# Side-chain swaps in a nanobody against a Pseudomonas CdiI protein

The starting design is a 116-residue nanobody modelled against a mostly helical face of its target, a CdiI immunity protein domain-containing protein from Pseudomonas.

Target sequence: MLMHPYLNVSYNPSLGHFLGGFDIYDREESLGVELSEYDPECPSDREFLISRFIVKRFAALSYRHKFVLFLVLEEALDSDSSIFSEILEHDPMSPSSLPPGWDEMENPRAFFEDVYLKLSEAWVDDLYKASREDFSTW

Starting binder: QLQLVESGGGLVQAGGSLRLSCTASGSTGFPGWFRQGPGKEREFVAVIFRSGRVTYYVDSVKGRFTISRDNAKNTLYLQMNSLKSEDTAVYYCAAIQLGRGTKQYWGKGTRVTVSS

Modelled complex:
Amino acid sequence: MLMHPYLNVSYNPSLGHFLGGFDIYDREESLGVELSEYDPECPSDREFLISRFIVKRFAALSYRHKFVLFLVLEEALDSDSSIFSEILEHDPMSPSSLPPGWDEMENPRAFFEDVYLKLSEAWVDDLYKASREDFSTW
Amino acid sequence: QLQLVESGGGLVQAGGSLRLSCTASGSTGFPGWFRQGPGKEREFVAVIFRSGRVTYYVDSVKGRFTISRDNAKNTLYLQMNSLKSEDTAVYYCAAIQLGRGTKQYWGKGTRVTVSS
Repeated sequence: MLMHPYLNVSYNPSLGHFLGGFDIYDREESLGVELSEYDPECPSDREFLISRFIVKRFAALSYRHKFVLFLVLEEALDSDSSIFSEILEHDPMSPSSLPPGWDEMENPRAFFEDVYLKLSEAWVDDLYKASREDFSTW
Repeated sequence: QLQLVESGGGLVQAGGSLRLSCTASGSTGFPGWFRQGPGKEREFVAVIFRSGRVTYYVDSVKGRFTISRDNAKNTLYLQMNSLKSEDTAVYYCAAIQLGRGTKQYWGKGTRVTVSS
């Protein structure tokens, strides 16, 4: 069983885990101001957002953790597109929030498609190493 | 339980071609092919992520084997060209289902024999 890298629980990431670097809750005047300079629907801004707040954020994960996280994204992209708009919706019961306007993204699936492409390139060696293993041994 | 059924194995002359198929009873993530030759340990052959966007192959089959999938049929393929005697093995389909704990499922295998 693969364990969470920092907690004594099993590793069960979700699609929302990719958005953690964009959580501006209690950081509206720092991270929130920084993120307000970028439009996630603009291709060049999207590339920067993914590289800085997703690729870099996960750089220290082990190859096994990266693989599981990548499979979560792959499964989501094989699903109905509604899950991408739903994950961007604000939950007032949650101590988390995305930058203003992210819940109104016209094509949220395209954002996650670009995440997939970037991670498949950045994690080539990690994903290959994991692909050759017997997952029952984890 | 996810079920995987391989087909397409058989006897072929060196230099020939075969196409293996693996049909799954449901949607799969991370499907791939492994093989076990006589007296050898099982080895990785190929894996395909999301409809061919990302594929990996063991070095010994690069340029000769092509993995593909048909999501509508829940079917994984391995096109094997320029076959060599060292490709003789039982070929296994493997796939993963996400959920509470990652689970990997295996087919029963299909035998490929490459004669000289």

Numbering runs sequentially along each chain, with no antibody scheme. The structures and outcomes all come from computational prediction, not from an assay.

The binder's Phe30, Phe49 and Ile96 gather around target Phe67, in a hydrophobic patch that includes Phe70, Leu71 and Phe135. Binder Tyr56 rests against target Leu127 and Tyr128. Salt bridges link binder Arg42 to target Asp134, binder Arg50 to target Asp78 and Glu113, and binder Arg53 to that same glutamate.

## Step 1: arginine 100 to glutamate

Taken alone, the arginine 100 to glutamate variant is predicted to bind about as tightly as the starting design. The arginine only grazes target Asn12, and the glutamate makes no lasting contact, which may be why reversing the charge matters little. Arg100 stays.

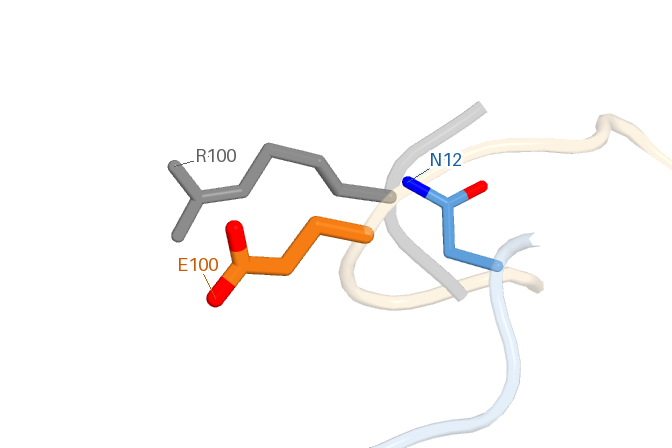
Arginine 100 to glutamate near target Asn12, with the old side chain gray, the new one orange and the target blue. Dashes in these pictures mark polar contacts in a single prediction; the text counts only contacts that most of the models share.

## Step 2: isoleucine 96 to alanine, threonine 102 to leucine

Swapping isoleucine 96 to alanine and threonine 102 to leucine gives tighter predicted binding than the start. Position 96 gives up target Phe67 and Leu71 but keeps Phe135. Position 102, which touched only target Phe135, now reaches Phe67 and Trp138 too. Leucine plausibly suits these aromatic rings better than polar threonine, though neither swap can be credited alone. Both carry forward.

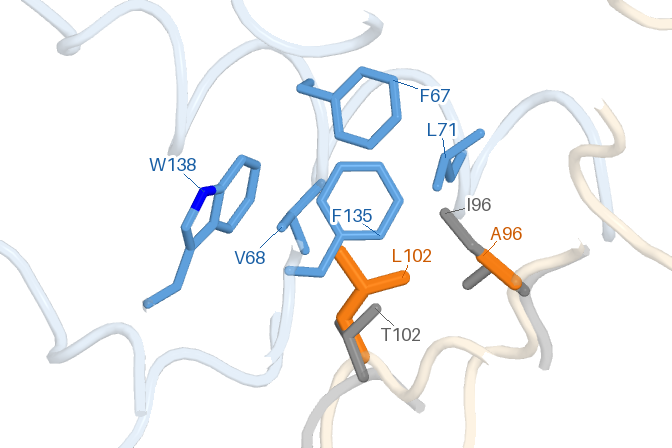
Isoleucine 96 to alanine and threonine 102 to leucine, with target Phe67, Leu71, Phe135 and Trp138.

## Step 3: tyrosine 56 to tryptophan, arginine 100 to asparagine

Changing tyrosine 56 to tryptophan and arginine 100 to asparagine weakens predicted affinity relative to the best design so far. Tryptophan meets the same target residues as tyrosine, Val124, Leu127 and Tyr128, and position 100 still just brushes target Asn12.

Elsewhere, binder Gln104 gains a hydrogen bond to the backbone of target Glu133, but binder Phe30, Phe44 and Phe49 lose target Phe135, Ser131 and Leu71, respectively. The larger ring may shift how the binder sits, although the pairing leaves the cause open. Neither swap is kept.

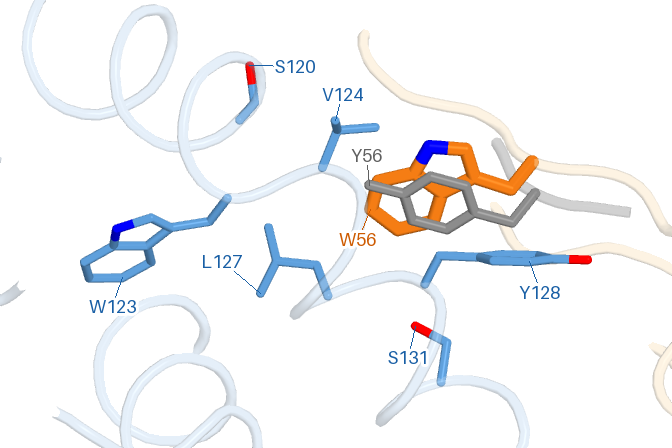
Tyrosine 56 to tryptophan, with target Val124, Leu127 and Tyr128.

## Step 4: proline 31 to methionine

The proline 31 to methionine form is modelled to grip the target more tightly than the best design so far. Neither residue touches the target steadily, and binder Phe44 loses its contact with target Ser131, so the contacts do not explain the gain. Met31 carries forward.

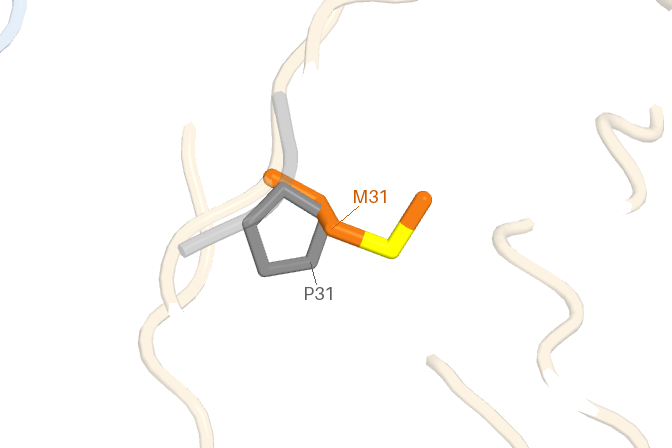
Proline 31 to methionine, with no target residue near enough to draw.

## Step 5: phenylalanine 49 to tyrosine

Following phenylalanine 49 to tyrosine, computed affinity falls below that of the best design so far. The ring keeps target Phe67, Phe70, Leu71 and Glu74, adds Ser131, and hydrogen bonds to the backbone of Leu127. Burying a hydroxyl in such nonpolar surroundings may cost more than the new bond repays. Phe49 stays.

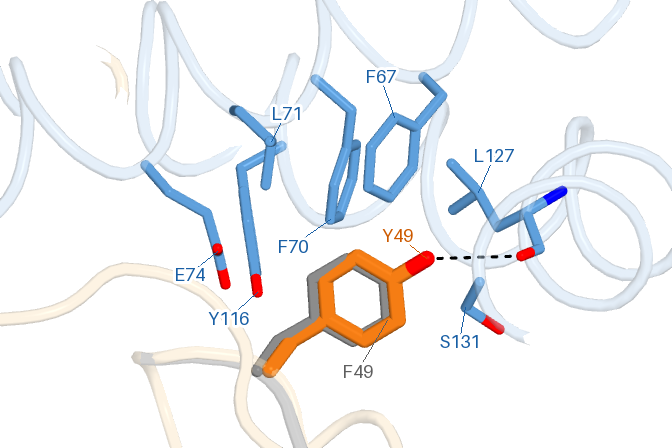
Phenylalanine 49 to tyrosine, with target Phe67, Phe70, Leu127 and Ser131.

## Step 6: glutamine 104 to leucine

Consider glutamine 104 to leucine: relative to the best design so far, predicted affinity is lowered. Glutamine lies against target Phe135 and hydrogen bonds to its backbone. Leucine touches target Asp134 and Phe135, but its side chain cannot form that bond, a likely reason for the loss. Gln104 is retained.

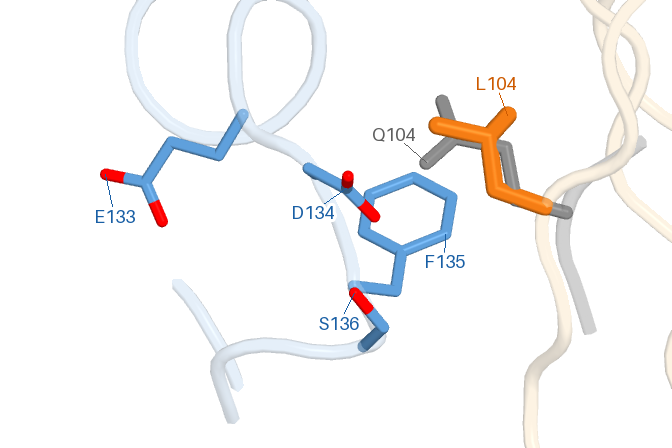
Glutamine 104 to leucine, with target Glu133, Asp134 and Phe135.

## Step 7: leucine 98 to tyrosine

On its own, leucine 98 to tyrosine is expected to make binding less tight than in the best design so far. Leucine sits against target Leu71 and Val72. Tyrosine leaves Leu71, reaches target Val68, and hydrogen bonds to target Asn12 and the backbone of Pro13.

Other contacts form too, but binder Phe49 loses target Leu71, and binder Ser51 loses its hydrogen bonds to target Glu74 and Tyr116. Accommodating the ring may pull the binder away from more valuable interactions. Leu98 stays.

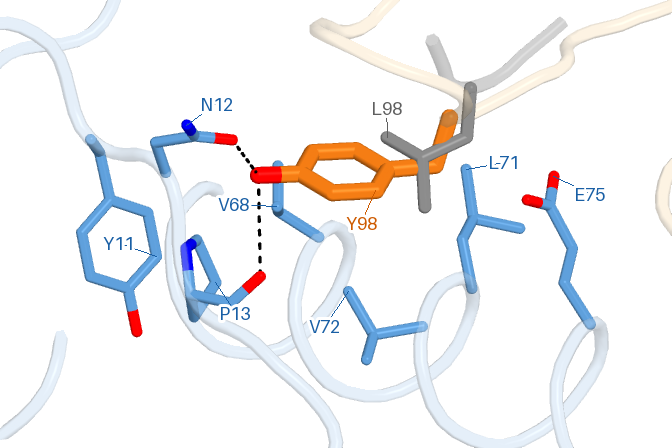
Leucine 98 to tyrosine, with target Asn12, Pro13, Leu71 and Val72.

## Step 8: phenylalanine 30 to alanine

With phenylalanine 30 to alanine, modelled binding is tighter than in the best design so far. Alanine keeps target Phe67 and gives up Ser131 and Phe135. Meanwhile, binder Phe44, Phe49 and Tyr56 pick up target Ser131, Leu127 and Val124, respectively. Removing bulk may let these other rings settle against the target. Ala30 carries forward.

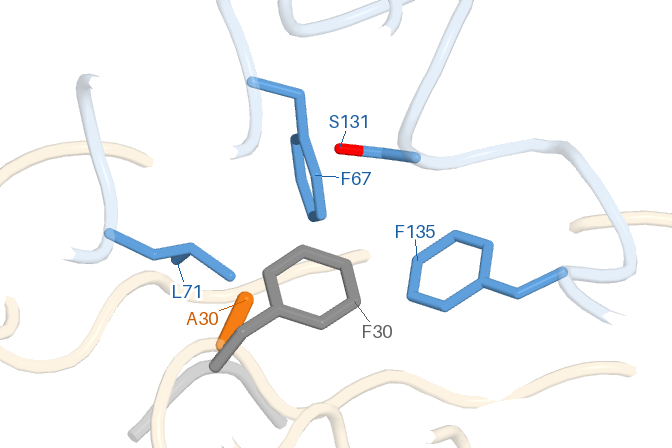
Phenylalanine 30 to alanine, with target Phe67, Ser131 and Phe135.

## Step 9: leucine 98 to glutamate

Changing leucine 98 to glutamate leaves predicted affinity about level with the best design so far. Glutamate keeps target Leu71 and trades Val72 for Glu75, despite their like charges. This position seems to tolerate a flexible charged chain better than a bulky ring. The swap is not kept.

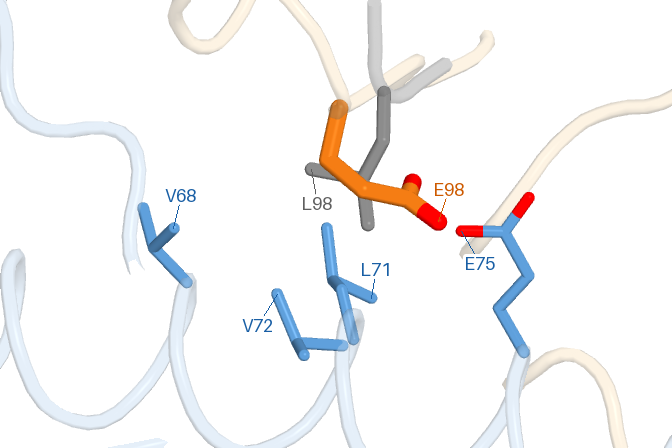
Leucine 98 to glutamate, with target Leu71, Val72 and Glu75.

## Step 10: arginine 50 to glutamine

The arginine 50 to glutamine form is predicted to hold the target about as tightly as the best design so far. The salt bridge to target Asp78 disappears, while the packing against target Glu74 and the hydrogen bond to it from the binder's backbone persist. The bridge therefore appears dispensable. Arg50 remains.

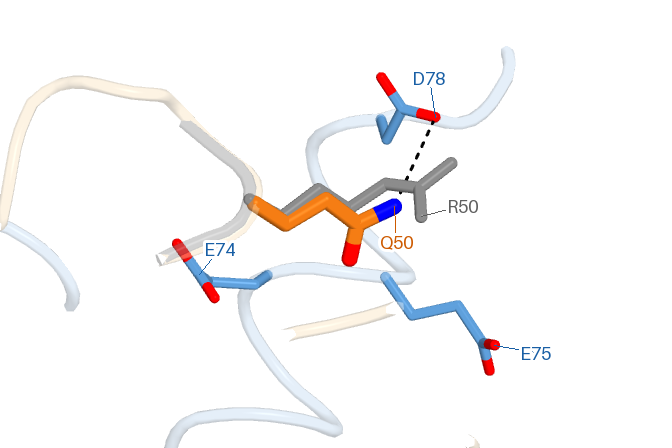
Arginine 50 to glutamine, with target Glu74, Glu75 and Asp78.

## Step 11: glycine 101 to tyrosine

After glycine 101 to tyrosine, computed affinity stays near that of the best design so far. Glycine's backbone hydrogen bond to target Asn12 gives way to packing against target Met1. Either the exchange is even or neither contact matters much. Gly101 stays.

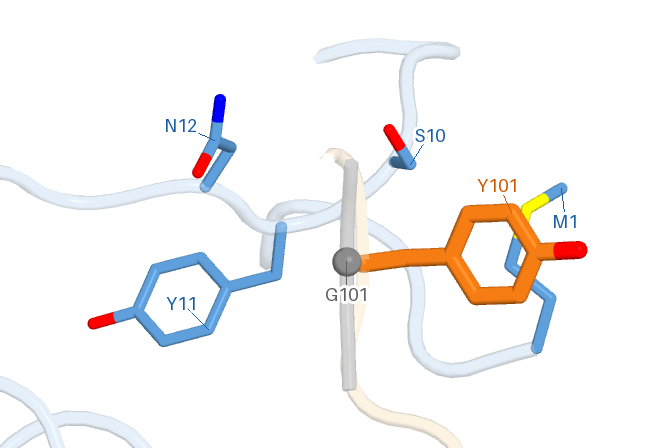
Glycine 101 to tyrosine, with target Met1 and Asn12.

## Step 12: phenylalanine 49 to serine

Consider phenylalanine 49 to serine: predicted affinity drops far below that of the best design so far. Phenylalanine nestles among target Phe67, Phe70, Leu71, Glu74 and Leu127. The serine variant cannot be placed reliably on the target, so its contacts are unknown. A small polar group presumably cannot replace this hydrophobic anchor. Phe49 is retained.

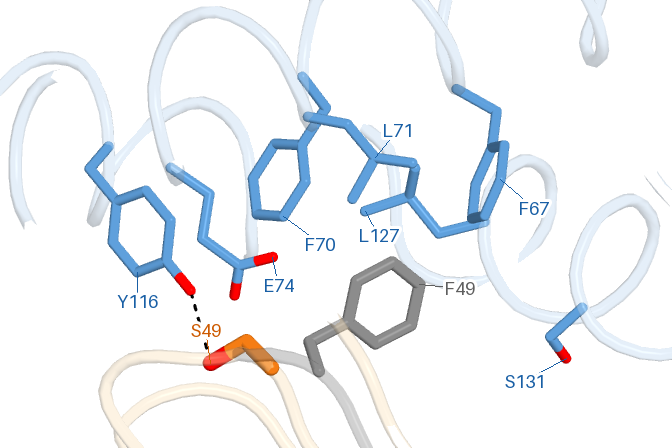
Phenylalanine 49 to serine, with target Phe67, Phe70, Leu71 and Leu127.

## Step 13: alanine 96 to leucine, leucine 98 to phenylalanine

Taken together, alanine 96 to leucine and leucine 98 to phenylalanine are expected to loosen binding relative to the best design so far. Position 96 still touches target Phe67 and Phe135, while position 98 trades target Leu71 for Glu75.

Binder Leu102 exchanges target Trp138 for Leu71, binder Phe49 loses target Leu127, and binder Gln104 loses its bond to the backbone of target Glu133. Added bulk may crowd the interface, though neither swap can be blamed alone. Both are dropped.

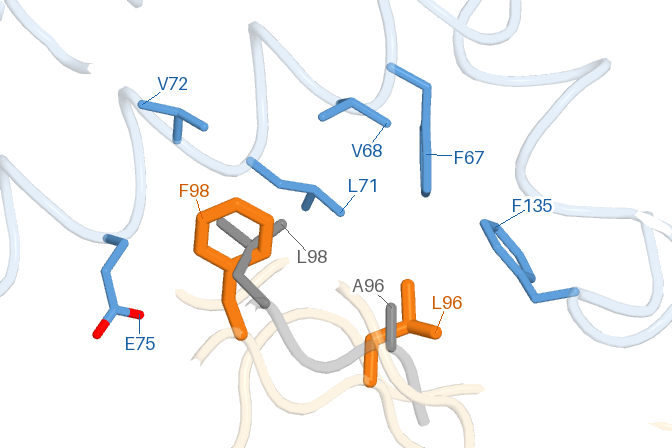
Alanine 96 to leucine and leucine 98 to phenylalanine, with target Phe67, Leu71, Glu75 and Phe135.

## Step 14: glycine 99 to histidine

With glycine 99 to histidine, predicted binding is hard to distinguish from the best design so far. Glycine only skims target Asn12, and histidine finds no stable partner. Binder Arg50 stops packing against target Asp78, apparently at little cost. Gly99 stays.

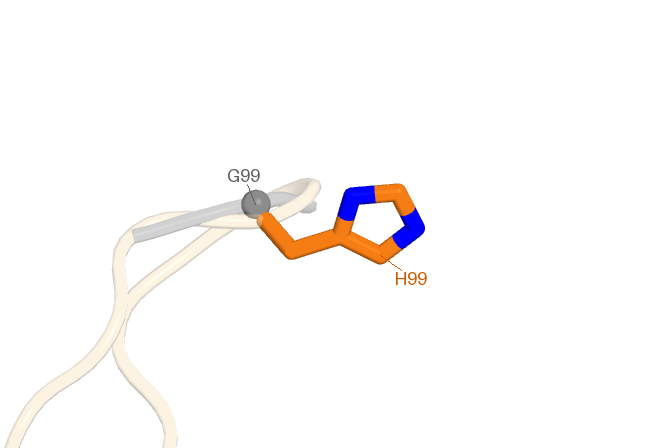
Glycine 99 to histidine, with no target residue near enough to draw.

## Step 15: glycine 101 to serine

Changing glycine 101 to serine leaves modelled affinity much as it is in the best design so far. The backbone hydrogen bond to target Asn12 goes and no steady contact replaces it, suggesting that the bond contributes little. Gly101 remains.

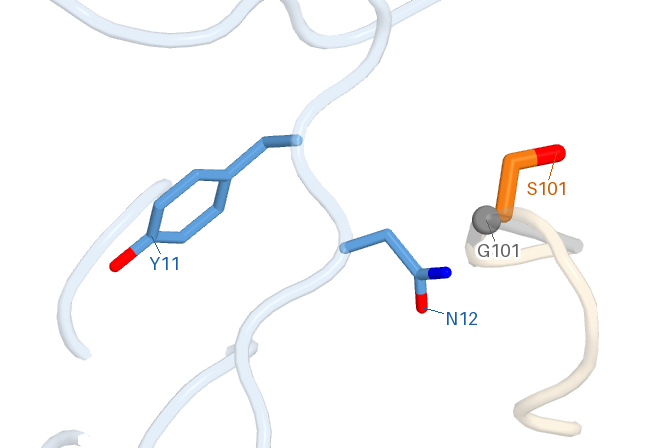
Glycine 101 to serine, with target Tyr11 and Asn12.

## Step 16: serine 51 to arginine

The serine 51 to arginine form is predicted to grip about as tightly as the best design so far. Arginine keeps the backbone hydrogen bond to target Glu74, touches Leu77 and forms a salt bridge with Glu113. However, it loses the hydrogen bond to target Tyr116 and approaches the target's positively charged Arg109. These effects may cancel. Ser51 stays.

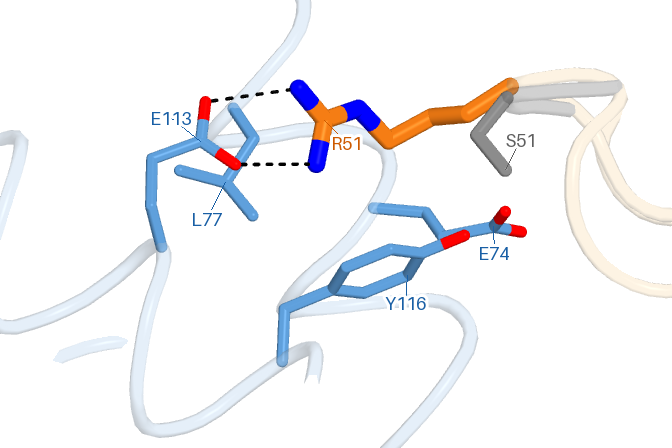
Serine 51 to arginine, with target Glu74, Leu77, Glu113 and Tyr116.

## The final design and what the target wants

The best design overall combines phenylalanine 30 to alanine, proline 31 to methionine, isoleucine 96 to alanine and threonine 102 to leucine. Its predicted binding is far better than the start's, and its interface is modelled with confidence.

Final binder: QLQLVESGGGLVQAGGSLRLSCTASGSTGAMGWFRQGPGKEREFVAVIFRSGRVTYYVDSVKGRFTISRDNAKNTLYLQMNSLKSEDTAVYYCAAAQLGRGLKQYWGKGTRVTVSS

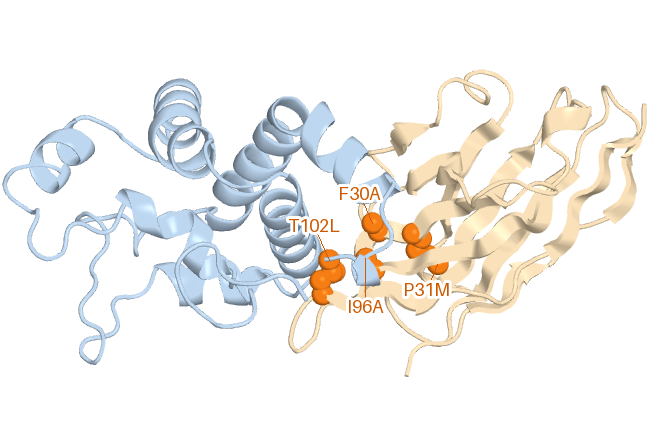
The final complex, with the target pale blue, the binder pale orange and the side chains that differ from the start as orange spheres.

The predictions favor a binder that covers the hydrophobic patch around target Phe67 without crowding it. Binder position 49 wants phenylalanine, with tyrosine worse and serine far worse. Small alanine is favored at 30, as is the pairing of Ala96 with Leu102, which reaches target Phe135 and Trp138. Methionine is preferred to proline at 31 for reasons the contacts do not reveal.

Around this core, the predictions favor glutamine over leucine at binder position 104, where it bonds to the target's backbone. Binder positions 50 and 51 accept the swaps tried while their backbones keep hold of target Glu74, and single swaps at 99 to 101 change little. Beyond protecting Phe49 and Gln104, the predictions argue against extra bulk: tyrosine at 98, leucine at 96 paired with phenylalanine at 98 and, less certainly, tryptophan at 56.